Interviewer: The target is ferrous iron transport protein A from Actinomycetes: MTHPVDLIRAVPLGTRMTVRRRIPGGFSDALGELIARSDDDCTVETRRGPVTIPLSEVSAAKQVPPPPPRRAPRRPPA

The starting design is a 79-residue minibinder: MNGGYSARQFRKFLQSFVADVEADPAAVTPDMLDLLIEMAQGRPEIVRMFREAKKMSKKEAAKTLRAALDLFLKEEAQQ

Folding the sequences together gives this model.
């Protein structure tokens, strides 16, 4: 079993990921590219902007397969 | 259109996510369902199941996600 913090520290910056943090009453997911990390936190570039997550609060992390070439889709955001 | 995710990439991601939600239905979030819909493009019944899961309680959505995985595996075995 790979520890989620170990995965975050191992992947190249730019890797598309979900990072789940524990919050009161449940979880919050950050979906996007891992753009920064430090010993204590990581930053994921989401559709709503960058989100910095303390590694101590991470409960899960997964790599997301890269999307198709970006010029094709009719995504909701411009 | 979309080149699509490979069936192997989608299977691995979906299997892992279904395990997460069966352990804790709170893992079903709208952003994760939107990602699953994107990954499932080209499979209309599976896309429909993910869209319906957005309208369910998290516990019921977890059951639907298991059913979607089972349908995906059945479709893959038939190819």
């Amino acid at each position: 079993m790979t520890h989620p913090v170990d995965l975050i520290r191992a992947v190249p910056l730019g890797t598309r990921m979900t990072v789940r943090r524990r919050i009161p009453g449940g979880f919050s997911d950050a979906l996007g590219e891992l753009i920064a990390r430090s010993d204590d936190d990581c930053t994921v570039e989401t559709r709503r902007g960058p989100v910095t997550i303390p590694l101590s609060e991470v409960s899960a992390a997964k790599q997301v397969p890269p999307p198709p070439p970006r010029r094709a889709p009719r995504r909701p955001p411009a | 259109m979309n080149g699509g995710y490979s069936a192997r990439q989608f299977r691995k991601f979906l299997q892992s996510f279904v395990a997460d939600v069966e352990a804790d239905p709170a893992a079903v979030t709208p952003d994760m369902l939107d990602l699953l819909i994107e990954m499932a493009q080209g499979r209309p019944e599976i896309v429909r199941m993910f869209r319906e899961a957005k309208k369910m309680s998290k516990k019921e959505a977890a059951k639907t996600l298991r059913a979607a995985l089972d349908l995906f595996l059945k479709e893959e075995a038939q190819q």

What does the site look like?

Designer: The target's strands present basic Arg16, Arg20 and Lys62, acidic Asp29, and hydrophobic Phe27 and Leu31. A loop adds Val64 and a run of prolines, Pro65 to Pro68. All structures and binding changes here are computed, not measured.

Interviewer: Would F13Q, A26W and L35F together compromise the binder's hold?

Designer: Yes, they likely would. The mutant trades an aromatic ring in helix 1 for a polar amide and adds rings in a loop and helix 2. Neither it nor the parent, our best design so far, docks reliably, so contacts cannot explain the loss.

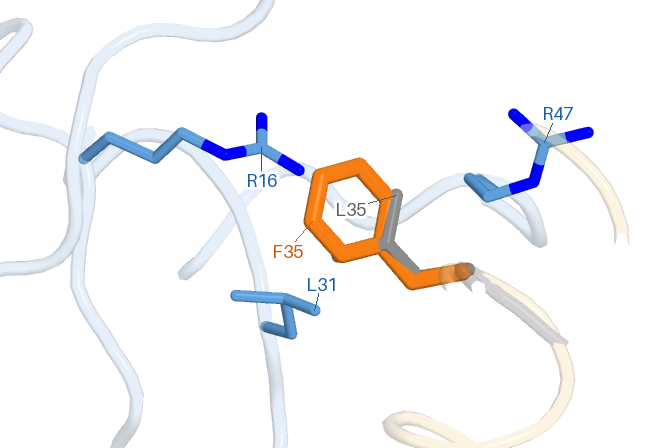
L35F near target Arg16, Leu31 and Arg47, with the parent overlaid on the mutant's pose, the old side chain gray, the new orange and target residues blue. Dashes in these pictures mark polar contacts in a single prediction; the text follows the consensus of the predictions, so the two can differ.

Interviewer: Evaluate A27G, E38K and M39H: better, worse or equivalent?

Designer: A worse binder, by prediction. Glycine adds loop flexibility, while helix 2 has a charge reversed and loses a hydrophobic side chain. The docking remains uncertain.

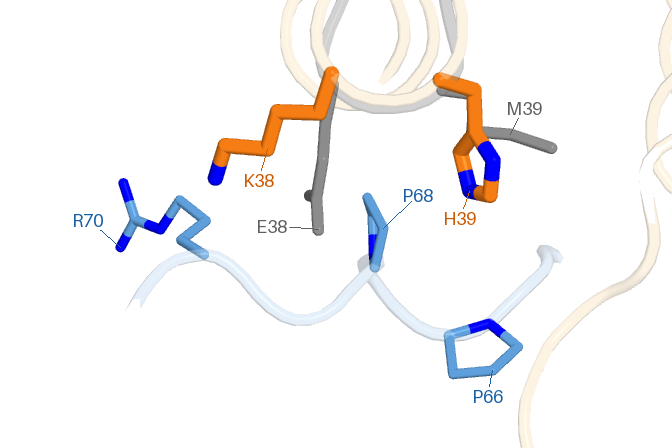
E38K and M39H near target Pro66, Pro68 and Arg70, with the parent overlaid.

Interviewer: Might the G3W, Q9W and E38G mutant bind more poorly?

Designer: Yes, poorer binding is expected. Bulky tryptophans enter the opening loop and helix 1, and glycine may destabilize helix 2, but no dependable contacts identify a cause.

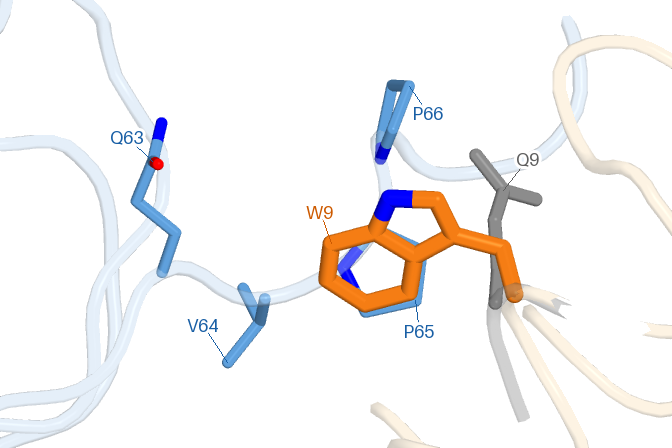
Q9W beside target Gln63 through Pro66.

Interviewer: Do F13L, D24F and T29Y strengthen or weaken the complex?

Designer: They weaken the modelled complex. Binder position 13 shrinks and two polar loop residues turn aromatic, without settling the binder's placement.

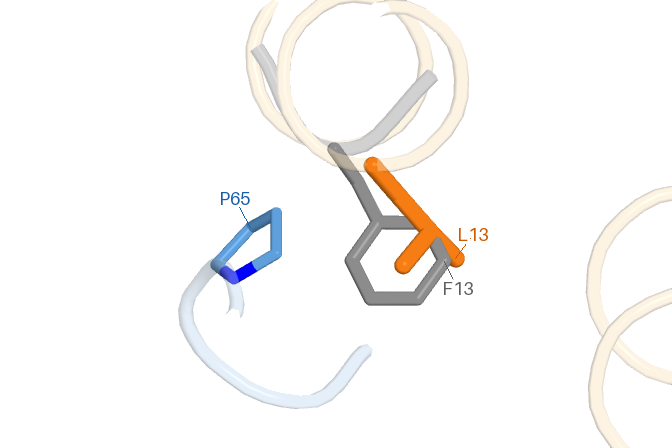
F13L near target Pro65, with the parent overlaid.

Interviewer: Suppose G4V, T29R and L35Q are introduced. What happens to binding?

Designer: It probably weakens. The loops gain a branched side chain and a positive charge, and a helix 2 leucine turns polar. The interface is too uncertain to say which matters.

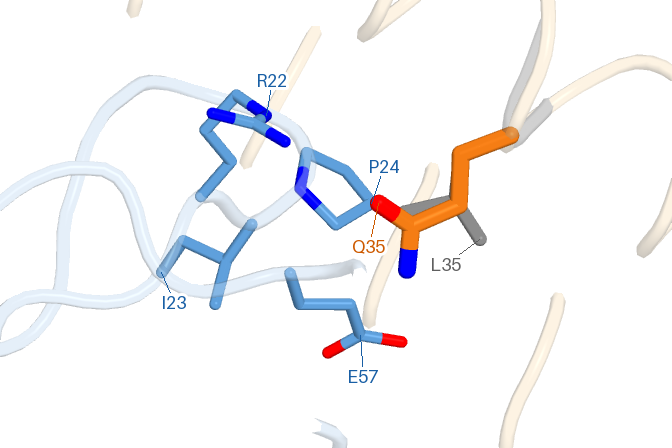
L35Q near target Arg22, Ile23, Pro24 and Glu57, with the parent overlaid.

Interviewer: What's the outcome of P25A, D31E and R43Y?

Designer: No meaningful shift is predicted. The loops lose a proline and an arginine, and an acid in helix 2 lengthens. No clear binding mode emerges, and the parent stays.

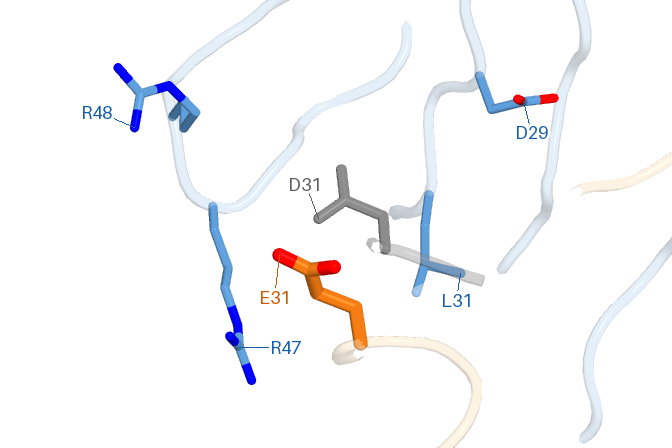
D31E with target Asp29, Leu31, Arg47 and Arg48.

Interviewer: Would G3M alone loosen the hold?

Designer: Yes, probably. Methionine may restrict the opening loop where glycine allows freedom, though no trustworthy contacts support that inference.

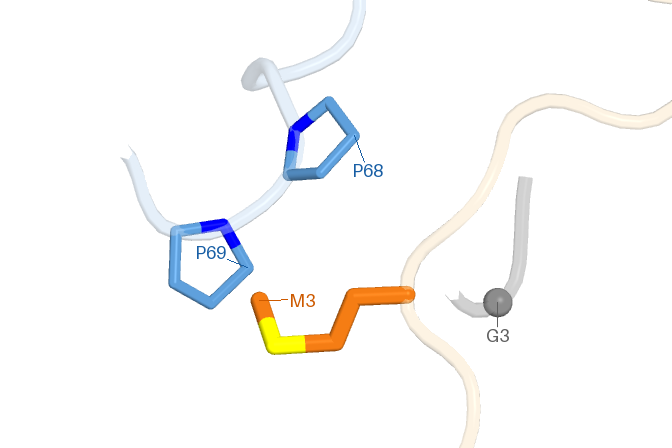
G3M near target Pro68 and Pro69, with the parent overlaid.

Interviewer: Is N2D better, worse or equivalent?

Designer: Equivalent, as computed, and it is not kept. It adds a negative charge to the same loop with little change in shape, leaving the docking unresolved.

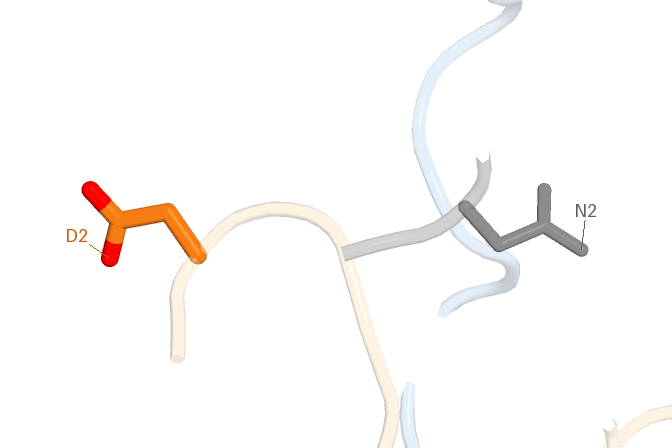
N2D with the parent overlaid and no target residue close enough to draw.

Interviewer: Might M1W, Q9R and D20E make binding poorer?

Designer: Yes, that is the prediction. The chain's tip gains bulk, while helix 1 gains a positive charge and a longer acid. Without a credible pose, the cause stays open.

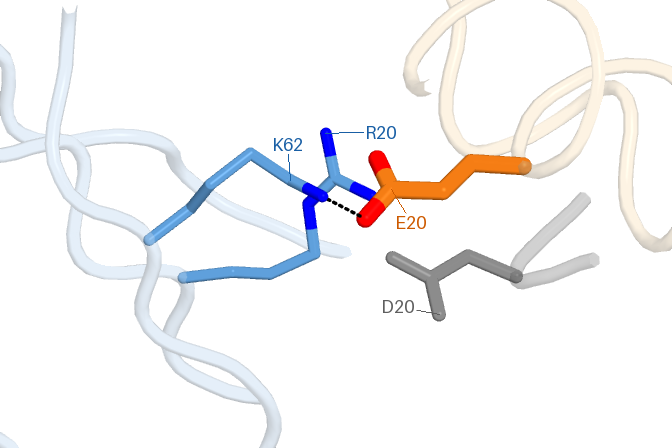
D20E with target Arg20 and Lys62.

Interviewer: Does Y5F strengthen or weaken the complex?

Designer: It is predicted to weaken it. This loop residue loses only its hydroxyl, which suggests that group is useful, although no partner can be assigned here.

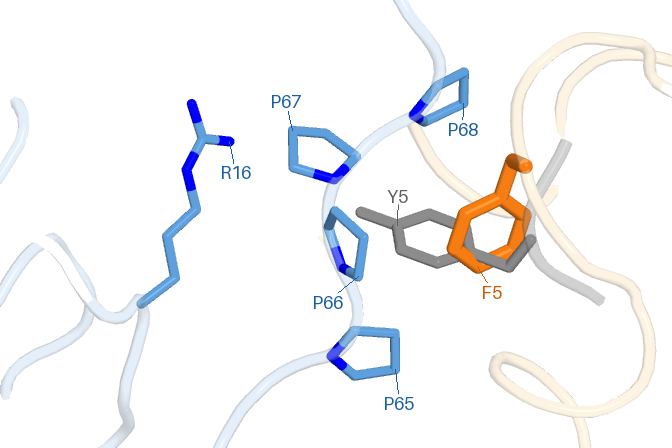
Y5F with target Arg16 and Pro65 through Pro68.

Interviewer: Suppose the binder takes D20S, D24N and T29F?

Designer: Binding probably weakens. Helix 1 and the following loop each lose an acid, and a loop hydroxyl gives way to a ring. Placement remains doubtful, and the starting design is still the parent.

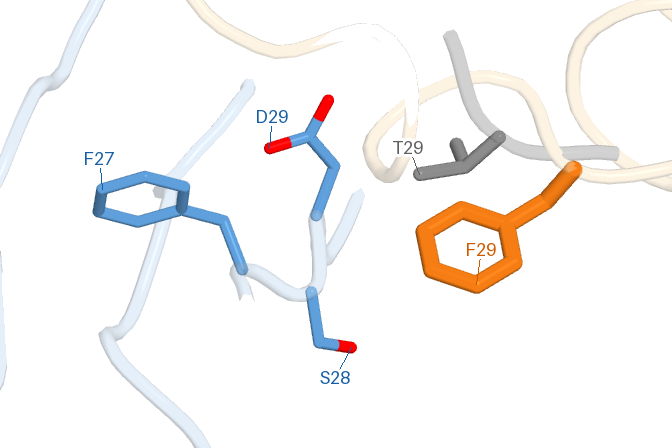
T29F with target Phe27, Ser28 and Asp29.

Interviewer: What's the binding outcome of F13M?

Designer: A predicted improvement. The binder now docks in a defined way, with Met13 in helix 1 resting against target Val64. A flexible, unbranched hydrophobic chain may fit there better than a rigid ring. Glutamine and leucine at this position appear in weaker mutants, though alongside other substitutions. This mutant becomes the parent.

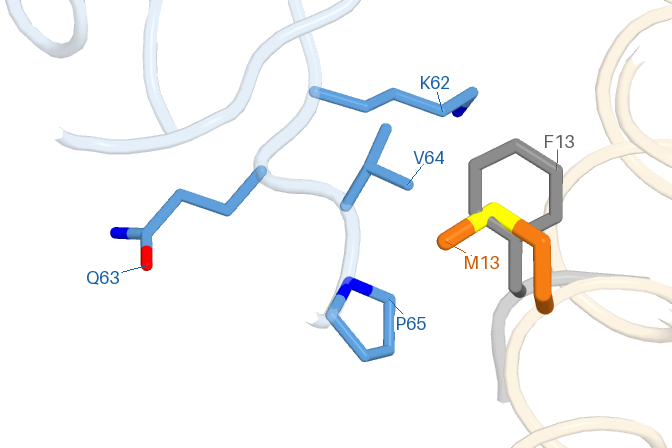
F13M with target Lys62 through Pro65.

Interviewer: Would M1S, A26K and D31E compromise the hold?

Designer: Unlikely; it should tighten greatly, and all three carry forward. Binder position 1 makes no lasting contact either way. Loop residue Lys26 lies against target Phe27 as alanine does, perhaps offering the ring more surface. In helix 2, Asp31 forms a salt bridge with target Arg48, whereas Glu31 touches target Asp29.

Two neighbouring acids hardly explain a gain, and D31E also occurs in the earlier neutral triple mutant. No single substitution can take the credit.

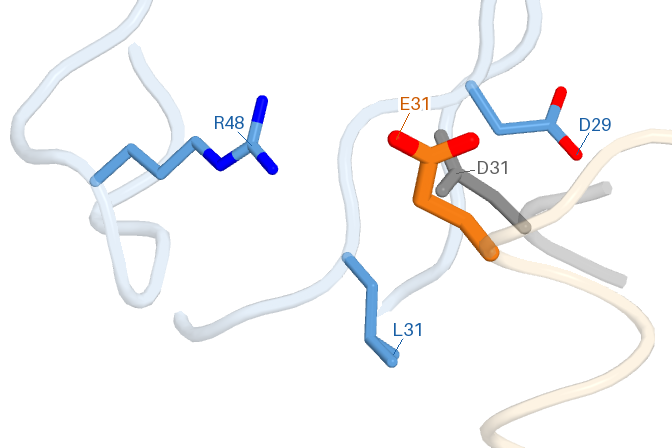
D31E with target Asp29, Leu31 and Arg48.

Interviewer: Evaluate E31R: better, worse or equivalent?

Designer: Worse, by prediction. Arginine might seem a natural partner for target Asp29, but it merely lies against it, as glutamate does, without forming a salt bridge. The contacts don't explain the loss.

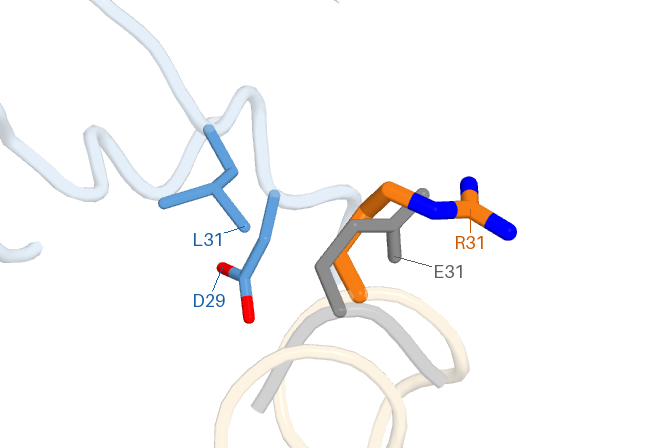
E31R with target Asp29 and Leu31.

Interviewer: Might the A27M, K59E and T64V mutant bind more poorly?

Designer: Yes, far poorer binding is expected. Loop residue Met27 keeps alanine's backbone hydrogen bond to target Arg20 and its contact with target Phe27, and now also presses against Arg20. Meanwhile, binder Ser16 loses its packing against target Lys62. Positions 59 and 64, in binder helix 4, have no persistent target contact before or after. Added bulk may shift the binder, but this mutant cannot isolate the cause.

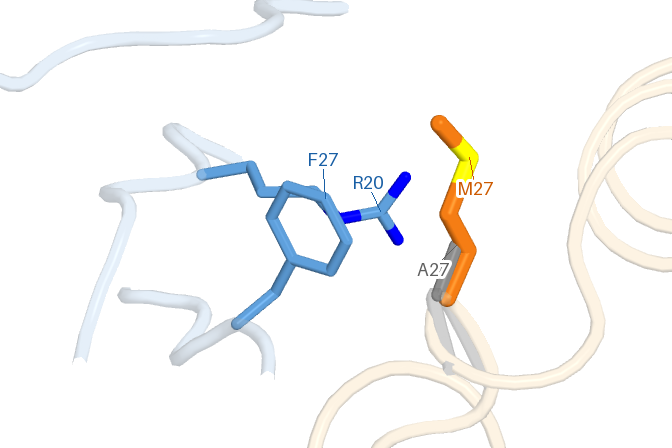
A27M with target Arg20 and Phe27.

Interviewer: Do Y5L, F17W and T29Y strengthen or weaken the complex?

Designer: They sharply weaken it in the prediction, and reliable docking disappears. In the parent, Tyr5 lies along the target's prolines and hydrogen-bonds to target Arg16 and the Pro66 backbone. Leucine has neither the ring nor the hydroxyl. Binder Phe17 meets target Lys62, and binder Thr29 hydrogen-bonds to target Asp29, so larger side chains may crowd both spots. Any of the three could contribute.

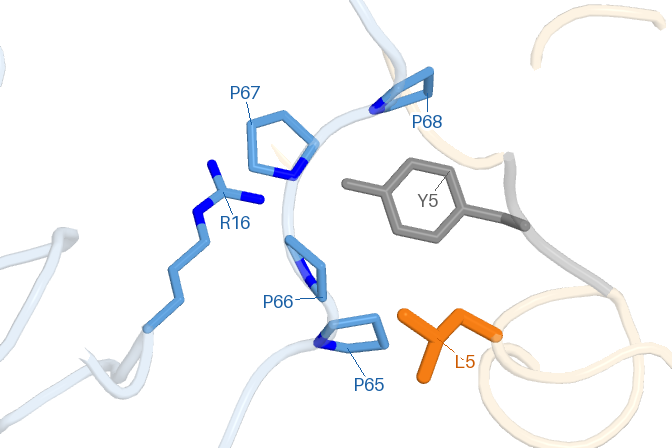
Y5L laid onto the parent's pose, with target Arg16 and Pro65 through Pro68.

Interviewer: Suppose A27M is introduced alone. What happens?

Designer: Binding probably weakens a great deal. Again the backbone bond to target Arg20 and the Phe27 contact survive, with extra packing against Arg20. So this substitution suffices for a large predicted loss, even while adding contact. I infer that the loop needs a small side chain to sit well.

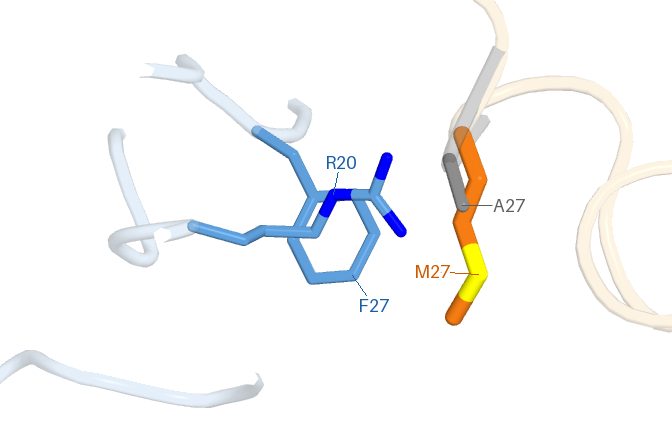
A27M alone, beside target Arg20 and Phe27.

Interviewer: What's the outcome of M13L, S16Q and E31W?

Designer: A large predicted reduction, with no dependable placement left. In the parent, Met13 meets target Val64, Ser16 hydrogen-bonds to target Lys62, and Glu31 touches target Asp29. Branching, extra length and a bulky ring could respectively disturb those contacts, but their effects cannot be separated.

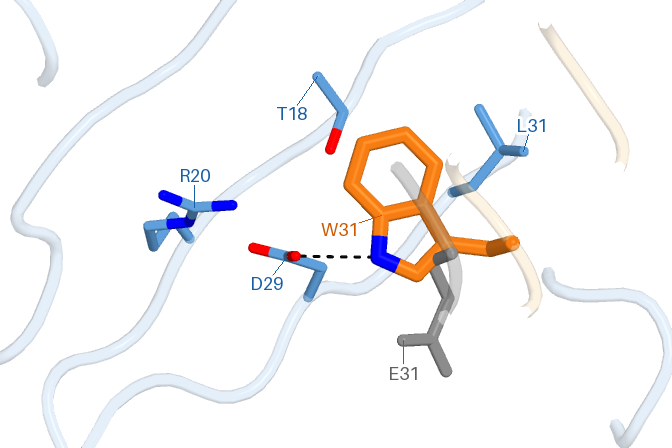
E31W with target Thr18, Arg20, Asp29 and Leu31.

Interviewer: Which design is best overall?

Designer: The one carrying F13M, M1S, A26K and D31E, predicted to bind far better than the start, with a well-defined interface: SNGGYSARQFRKMLQSFVADVEADPKAVTPEMLDLLIEMAQGRPEIVRMFREAKKMSKKEAAKTLRAALDLFLKEEAQQ

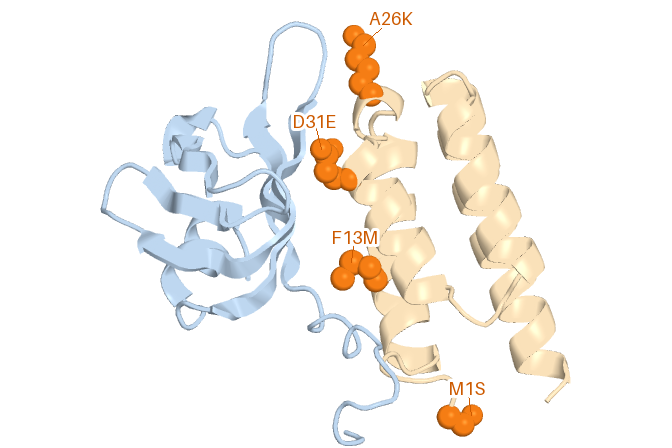
The whole final complex, with the target pale blue, the binder pale orange and side chains that differ from the start as orange spheres.

Interviewer: What does this target want from a binder?

Designer: The predictions favor flexible, hydrophobic methionine at binder position 13 against target Val64, and tyrosine at 5, offering a ring to the prolines and a hydrogen bond to Arg16. They favor small alanine at 27, by target Arg20 and Phe27, and glutamate over arginine at 31. Lys26, against target Phe27, has support only as part of a group.

Other preferences rest on modelled contacts and combined substitutions. Short hydroxyl residues, Ser16 and Thr29, bond to target Lys62 and Asp29 respectively. Acids answer the target's basic residues: Asp20 pairs with Arg20 and Lys62, and Glu38 with Arg16. For packing, binder Phe17 meets target Lys62, Leu35 covers target Leu31 and Val64, and Gln9 and Met39 meet target Pro65.

The predictions argue against adding bulk at 27, removing the Tyr5 hydroxyl, or assuming that an opposite charge or an extra contact must help.